The target is the bacterial RNA-binding protein KhpA.

Target sequence: MTEPSADVRVLIELIAKALVDAPDEVFVEQFDDGVIELEVAESDVGKVIGRQGRTARAFRSLLSAAGHRAHKRYTLEIIE

Starting antibody Fv, with heavy (HC) and light (LC) chains each numbered sequentially: VH: EVKLHQSGAELVNPGASVKISCKAPGYTSDKYIFEWVKQRPGHGLEWIGEIRPHKGKINYNEKFKDKATFTADTSSNTAYMQLSSLTSDDSAVYYCAKGALFYWGQGTTVTVSS VL: DIELTQSPSSMYASLGERVTITCKASQDVLDELNWFQQKPGKSPKTLIYHAKWLDDGVPSRFSGSGSGQDYSLIISSLEFEDMGIYYCLQSLKKPWTFGGGTKLELK

In silico complex, binder last:
């Protein structure tokens, strides 16, 4: 039986790769302080932010919910 | 409460420089983001910038780019901010913080004599 | 730079009252809005991040609401220990910027 774990870096990476035109240019780094850094190709930044910011807010809601369960705080930084 | 420890208060002359230290506990392999914040008496808070030592990346608030210089020593989990060409406007409490401002140092009071 | 306007700048309230502090951003901050409490002589402390999520150890009487450009911090029933200064912060675009603060005093 595997220990349950949430790997928020992998989750964000998987979703971002599904949303962009250049998935090989998606890089996600997690800092020990809980900051999640998302980098995408410049032409794909709009796709991870989404119309009226809806996609970025969805990422933040997912991270906050995962953090709440794990007693951690995860924040998202989208690198341009 | 005591996750970050800053160096002590400074009383300095106009035109001088000071260097404030900020030590984080933990392992030297930890990937930290250090932020610096200014608070003048009776004023609000201003973000000065950040350093990501393990990436070698620094972001300054443009307002402070000619005032503040960030360095870090990853072997001791210590970040530094040097303030140069001090004037009375630089008299303030300076905070270091980590993790998008989730962990704060105790503050360092810098007083520039008039 | 994204400008944050807090209201009110100061207020008096009685124990047990519901307190609301507002923060208006000059542009949509995509829920990257944080709330801090600074008690006299102390460093700021995170209360809320991502607009509405409580940091660990923050009493449940605190809550955050809002979206877009308009956000609020709510204290459902004011306690003596809640005295201090409250700040909002947008952490969407650098440079990160704070609201002007709200000083909360007991009647």
């Amino acid at each position: 039986m595997t220990e349950p774990s949430a790997d928020v870096r992998v989750l964000i990476e998987l979703i971002a790769k599904a949303l962009v035109d250049a998935p090989d240019e998606v890089f996600v780094e997690q800092f020990d302080d809980g900051v999640i850094e998302l980098e995408v190709a410049e032409s794909d930044v709009g796709k991870v932010i989404g119309r009226q910011g809806r996609t970025a807010r969805a990422f933040r809601s997912l991270l906050s919910a995962a953090g709440h369960r794990a007693h951690k705080r995860y924040t998202l930084e989208i690198i341009e | 409460e005591v996750k970050l420890h800053q160096s002590g208060a400074e009383l300095v002359n106009p035109g001088a420089s000071v260097k404030i230290s900020c030590k984080a506990p933990g392992y030297t392999s930890d990937k930290y983001i250090f932020e610096w914040v200014k608070q003048r008496p009776g004023h609000g808070l201003e973000w000065i910038g950040e350093i990501r030592p393990h990436k070698g990346k620094i972001n300054y608030n443009e307002k402070f780019k000619d005032k503040a210089t960030f360095t870090a020593d990853t072997s001791s989990n210590t970040a530094y901010m040097q303030l140069s060409s001090l004037t009375s406007d630089d008299s303030a409490v300076y905070y270091c913080a980590k993790g998008a401002l989730f962990y704060w140092g105790q503050g360092t009071t810098v007083t520039v004599s008039s | 730079d994204i400008e944050l306007t807090q209201s009110p700048s100061s207020m008096y309230a009685s124990l047990g009252e519901r307190v609301t502090i507002t923060c208006k951003a000059s542009q949509d901050v995509l829920d990257e809005l944080n709330w801090f409490q600074q008690k006299p002589g102390k460093s700021p402390k995170t209360l809320i991040y991502h607009a509405k999520w409580l940091d660990d150890g923050v009493p449940s009487r605190f809550s955050g609401s809002g979206s877009g450009q308009d956000y609020s911090l709510i204290i459902s029933s004011l306690e003596f220990e809640d005295m201090g200064i409250y700040y909002c912060l947008q952490s969407l675009k650098k440079p990160w910027t704070f609201g002007g603060g709200t000083k909360l005093e007991l009647k």

Every structure and outcome here is a computed prediction, and nothing was measured.

Trial 1 changes R to P at HC position 52 and D to R at LC position 28. HC R52 rests on target F31 and pairs with target E37 and E77, while LC D28 pairs with target R57. Do these mutations favour or disfavour predicted binding?

Prediction: They strongly disfavour it, and the starting design remains the reference. The variant cannot be placed reliably on the target. Both mutations remove complementary charges, a likely cause, though their effects cannot be separated.

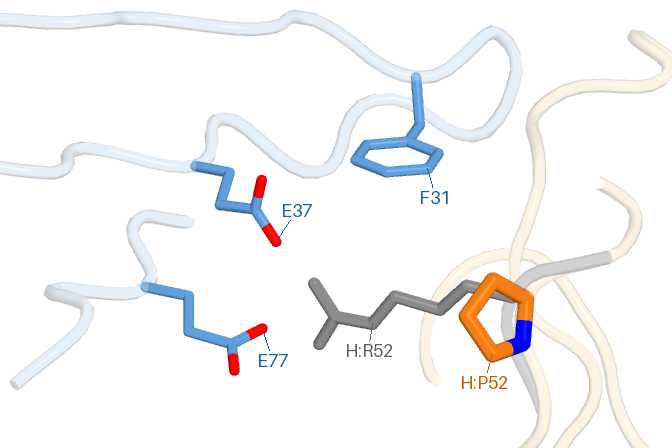
HC R52P, overlaid on the earlier pose near target F31, E37 and E77, with the old side chain gray, the new one orange and the target blue. In every panel, a dashed line is a polar contact in that particular model; only those that persist from model to model count as bonds in the text.

Trial 2 changes G to R at HC position 99, in CDR-H3, where the glycine grazes target D33 and V35. Would this strengthen the modelled grip?

Prediction: No, it weakens it greatly. No dependable pose emerges. Despite the nearby acid, there may be no room for arginine.

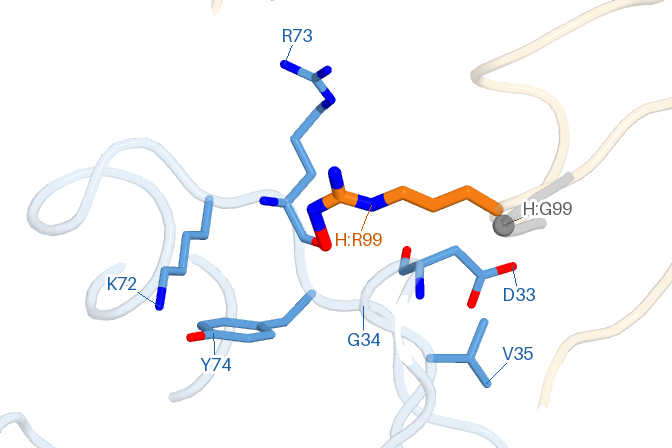
HC G99R with target D33, V35 and R73.

Trial 3 changes D to N at HC position 30 and S to D at LC position 91. Neither original residue keeps a contact with the target. Is this variant a poorer predicted binder than the reference?

Prediction: Yes, a poorer binder. LC D91 gains a salt bridge to target R73, but hydrogen bonds from LC L30 and H50 to target R60 disappear. The new charge pair may not repay that disturbance.

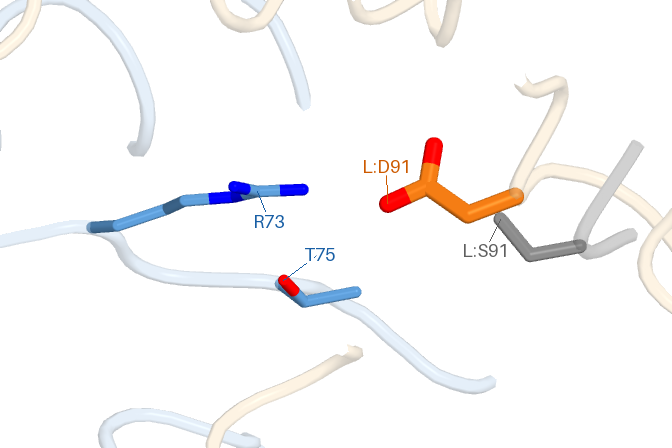
LC S91D with target R73 and T75.

Trial 4 changes K to V at HC position 55 and F to L at HC position 102. HC K55 lies against target F31 and pairs with target E29 and E37; HC F102 touches target R73 and T75. Does this help or hurt computed binding?

Prediction: It hurts. The valine loses the lysine's contacts, and the leucine keeps only target R73. The lost salt bridges are a plausible cost, although neither mutation is tested alone.

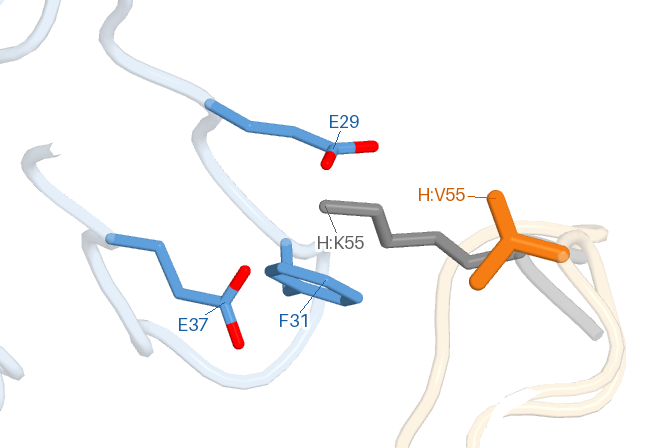
HC K55V with target E29, F31 and E37.

Trial 5 changes I to V at HC position 33, which sits against target F31 and V35. Would the predicted hold tighten?

Prediction: No, it loosens. The valine keeps target F31 and adds a backbone hydrogen bond to target D33, but misses V35. LC D28 also loses its salt bridge. Isoleucine's extra carbon probably helps fill this hydrophobic patch.

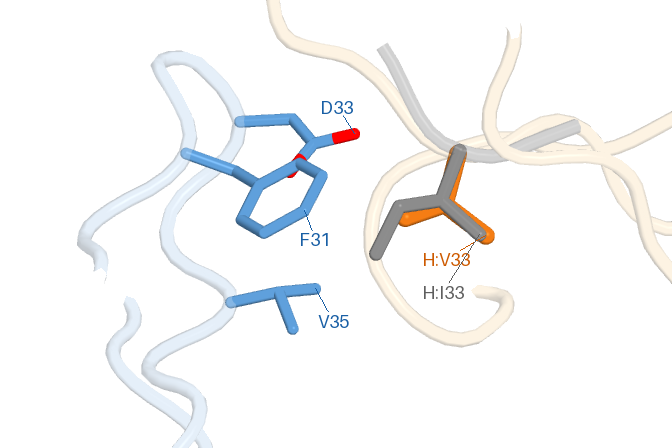
HC I33V with target F31, D33 and V35.

Trial 6 changes D to Y at HC position 30 and D to K at LC position 55. The first aspartate has no lasting target contact, and the second pairs with target R73. Is the variant expected to bind less well than the reference?

Prediction: Yes, less well. The tyrosine only brushes target D32, and the lysine finds no partner. Reversing a charge beside target R73 is a reasonable suspect.

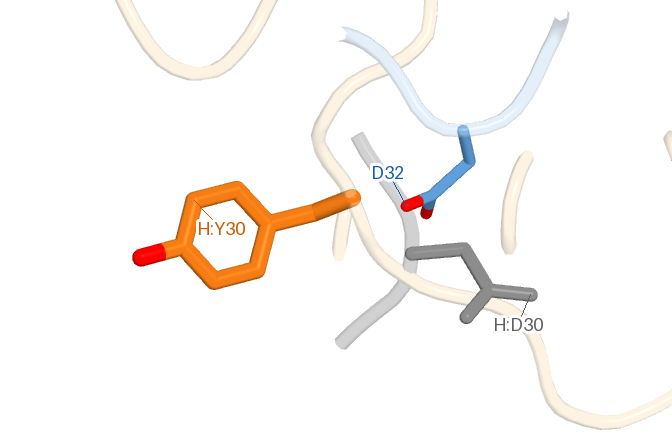
HC D30Y with target D32.

Trial 7 changes G to Y at HC position 99, the glycine skimming target D33 and V35. Does this favour or disfavour modelled binding?

Prediction: It strongly disfavours it, leaving no trustworthy pose. Tyrosine and arginine differ in charge but share bulk, which suggests that this position needs to stay small or keep glycine's backbone freedom.

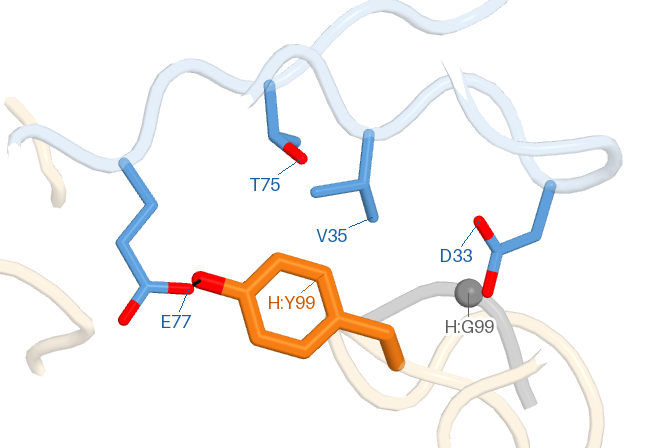
HC G99Y with target D33, V35, T75 and E77.

Trial 8 changes F to Q at HC position 102, whose ring contacts target R73 and T75. Would this strengthen the predicted grip?

Prediction: Yes, and the variant becomes the reference. The glutamine still lies against target R73 and hydrogen bonds to the backbone of target D33, which phenylalanine's side chain cannot do. New hydrogen bonds from HC A100 to target R73 and LC D56 to target H71 may also help.

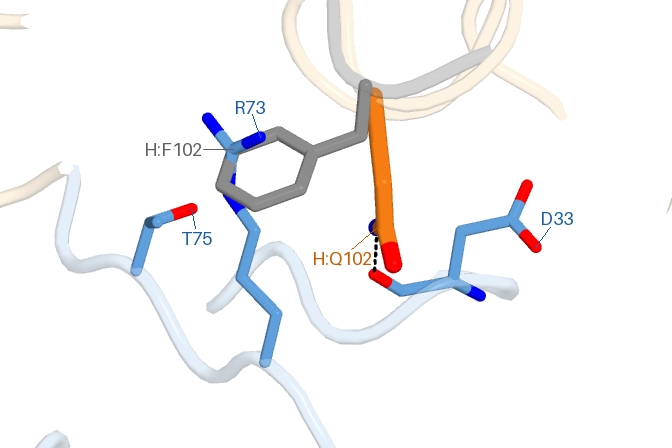
HC F102Q with target D33, R73 and T75.

Trial 9 changes R to H at HC position 52 and H to W at LC position 50. HC R52 engages target F31, E37 and E77, while LC H50 touches target R60 and T75 and hydrogen bonds to S64. Is this a poorer computed binder than the reference?

Prediction: Yes, far poorer. HC H52 hardly reaches target F31 and E37, and LC W50 meets target R60 and L76 without the hydrogen bond. Histidine is shorter than arginine and mostly neutral, so lost charge pairing may contribute.

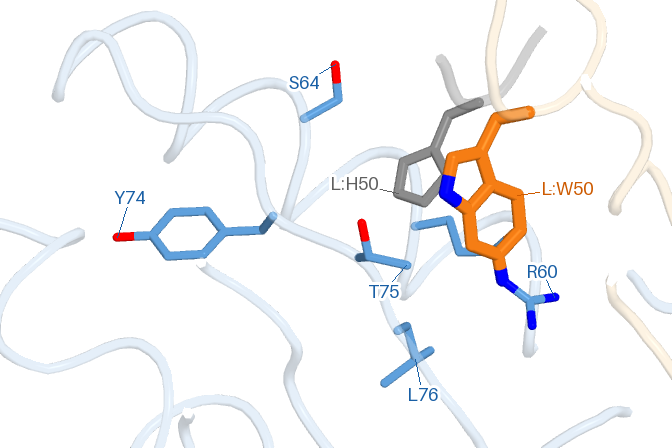
LC H50W with target R60, S64, T75 and L76.

Trial 10 changes Y to Q at HC position 32 and S to V at LC position 91. The tyrosine brushes target F31 and D32, and the serine has no steady partner. Does the pair help or hurt predicted binding?

Prediction: It hurts. Local contacts hardly change, so they explain little. Elsewhere, HC Q102 and LC L30 lose their hydrogen bonds to the target.

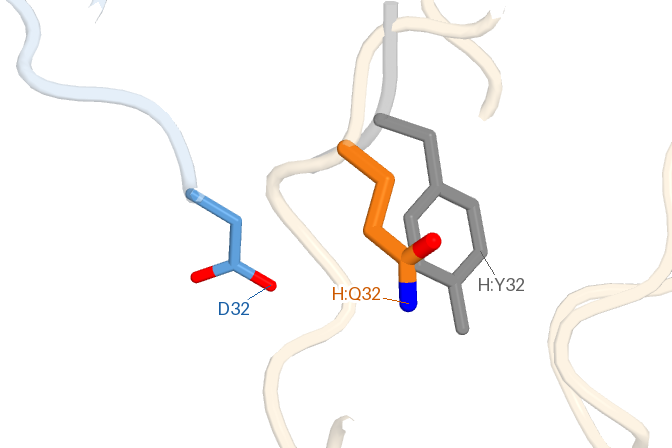
HC Y32Q with target D32.

Trial 11 changes S to I at HC position 29, which hydrogen bonds to target D32 in the reference. Would the modelled hold tighten?

Prediction: No, it loosens greatly. Isoleucine makes no stable contact, HC K31 loses its backbone bond to target D32, and HC I33 and R52 slip off target V35 and F31, respectively. A bulky nonpolar residue here seems to unsettle the whole patch.

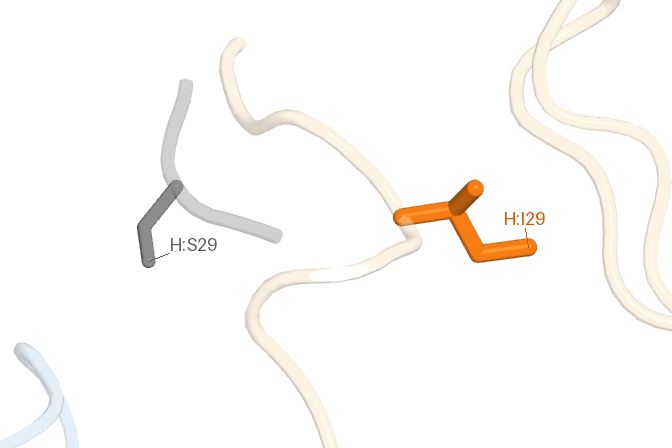
HC S29I, with the old binder overlaid on the new pose and no target residue near enough to draw.

Trial 12 changes N to E at LC position 34 and Y to T at LC framework position 49. The asparagine grazes target R73, and the tyrosine leans on it. Is the variant expected to bind less well than the reference?

Prediction: Yes, much less well. Both new residues touch target R73, the glutamate through a salt bridge, but HC Q102 and Y103 lose contacts with target D33. Burying a charge or removing the ring could be responsible.

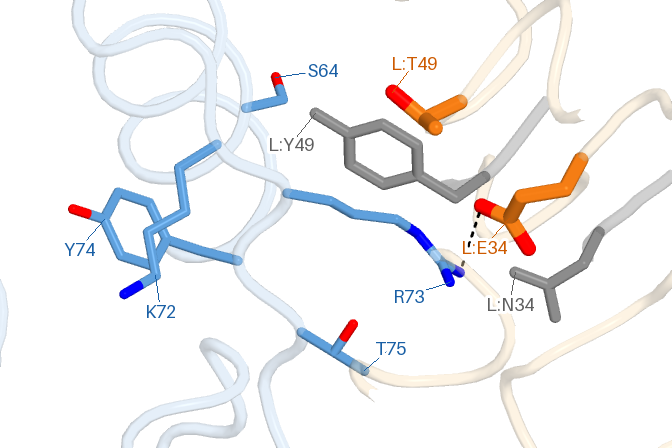
LC Y49T and N34E with target S64, R73 and T75.

Trial 13 changes L to M at LC position 30, in CDR-L1, whose backbone hydrogen bonds to target R60. Does this favour or disfavour computed binding?

Prediction: It disfavours it. Methionine touches target G53, but the hydrogen bond goes, as does packing of LC D31 on target R57 and LC H50 on target R60. The loop may sit less well in this design.

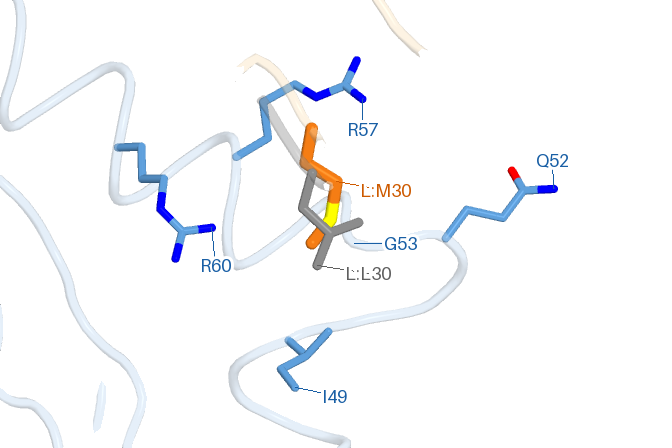
LC L30M with target G53, R57 and R60.

Trial 14 changes V to T at LC position 29, which makes no persistent target contact. Would this strengthen the predicted grip?

Prediction: No, binding stays roughly where it was, and the mutation is not kept. The similarly shaped threonine also stays clear of the target, though LC D56 loses its hydrogen bond to target H71.

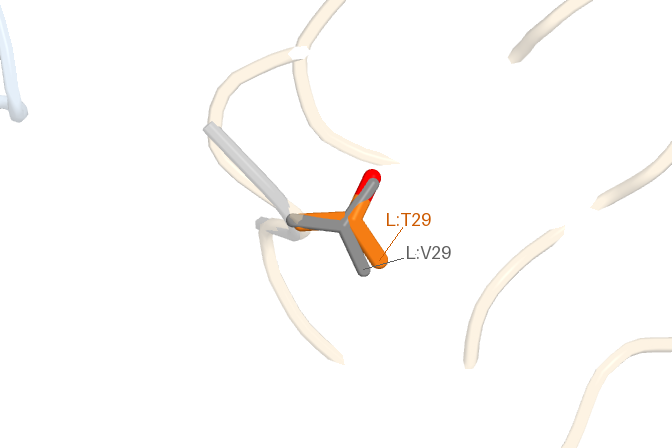
LC V29T, with no target residue near enough to draw.

Trial 15 changes V to T at LC position 29 and S to V at LC position 91, both without steady target contacts. Is this a poorer modelled binder than the reference?

Prediction: No, it is a better binder and becomes the reference. LC V91 brushes target T75, HC A100 settles against it, and LC L30 packs against target R57 and R60, while some hydrogen bonds are lost. Since LC T29 alone was neutral, the valine appears to matter, perhaps by improving packing. Trial 10 suggests that its benefit depends on context.

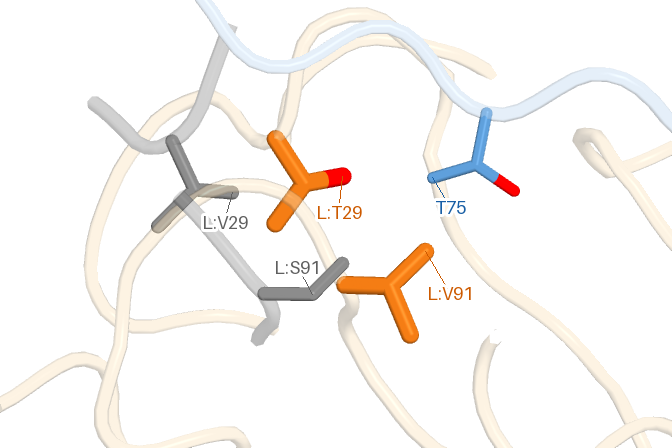
LC S91V and V29T with target T75.

Trial 16 changes Y to Q at HC position 32 and Q to W at HC position 102. The tyrosine skims target F31, D32 and D33, and the glutamine now touches just target R73. Does the pair help or hurt predicted binding?

Prediction: It helps, and both mutations join the reference. HC W102 lies against target R73, while HC Q32 remains marginal. HC G99 gains a backbone hydrogen bond to target D33, and LC Y49 meets target H68. A broad ring can suit arginine, but neither mutation can be credited alone.

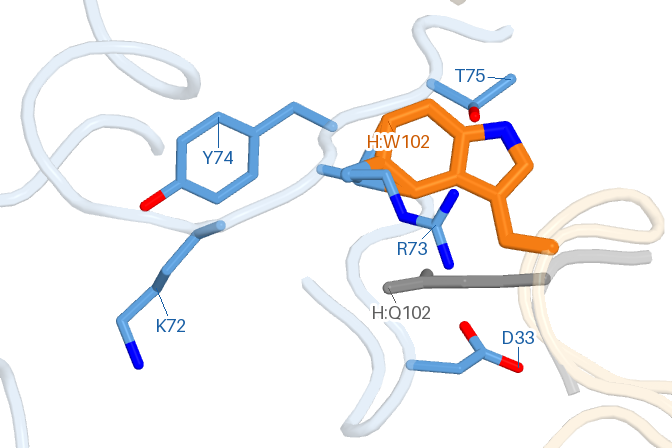
HC Q102W with target D33, R73 and T75.

Trial 17 changes H to S at HC position 54 and L to M at LC position 30. The histidine hydrogen bonds to target E29 and touches F31, and the leucine contacts target R57 and R60. Would the computed hold tighten?

Prediction: No, it stays about the same, so the reference stands. The serine loses contact, while the methionine spreads across target G53, A56, R57 and R60. Losses and gains may cancel, and methionine's effect may depend on its surroundings, given trial 13.

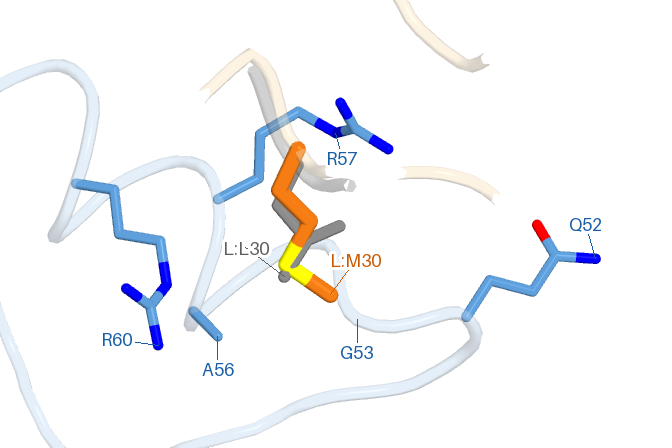
LC L30M with target G53, A56, R57 and R60.

The best design comes from trial 16 and carries HC Y32Q and F102W with LC V29T and S91V. It is predicted to bind far better than the start, with a confidently modelled interface.

Final sequence: VH: EVKLHQSGAELVNPGASVKISCKAPGYTSDKQIFEWVKQRPGHGLEWIGEIRPHKGKINYNEKFKDKATFTADTSSNTAYMQLSSLTSDDSAVYYCAKGALWYWGQGTTVTVSS VL: DIELTQSPSSMYASLGERVTITCKASQDTLDELNWFQQKPGKSPKTLIYHAKWLDDGVPSRFSGSGSGQDYSLIISSLEFEDMGIYYCLQVLKKPWTFGGGTKLELK

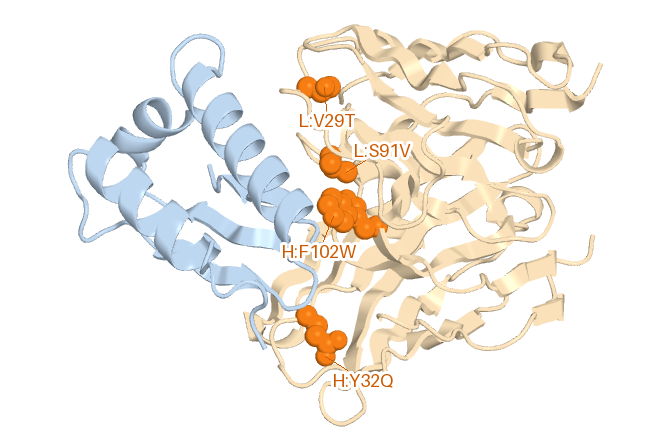
The final complex, with the target pale blue, the binder pale orange and side chains that differ from the start as orange spheres.

Against KhpA, the predictions favour matching charges on both sides of the site. Positive HC K31, R52, K55 and K98 and LC K94 meet the target's acidic E29, D33, E37 and E77. Negative LC D28, D31, E32 and D55 meet target R57, R60 and R73.

Packing completes the fit. The modelled interface favours isoleucine at HC 33 over target F31 and V35, a small polar residue at HC 29, and glycine at HC 99. The best design places HC W102 and LC Y49 against target R73, although glutamine also does well at HC 102. It sets LC W53 against target S64, A65 and H68, and the small nonpolar LC V91 near target T75.

The predictions argue against bulk at HC 29 or 99, shortening HC I33, and removing or reversing established charge pairs, though that last lesson rests on paired mutations. Extra salt bridges are no guarantee either, since both variants that add an acid beside target R73 are predicted to bind worse.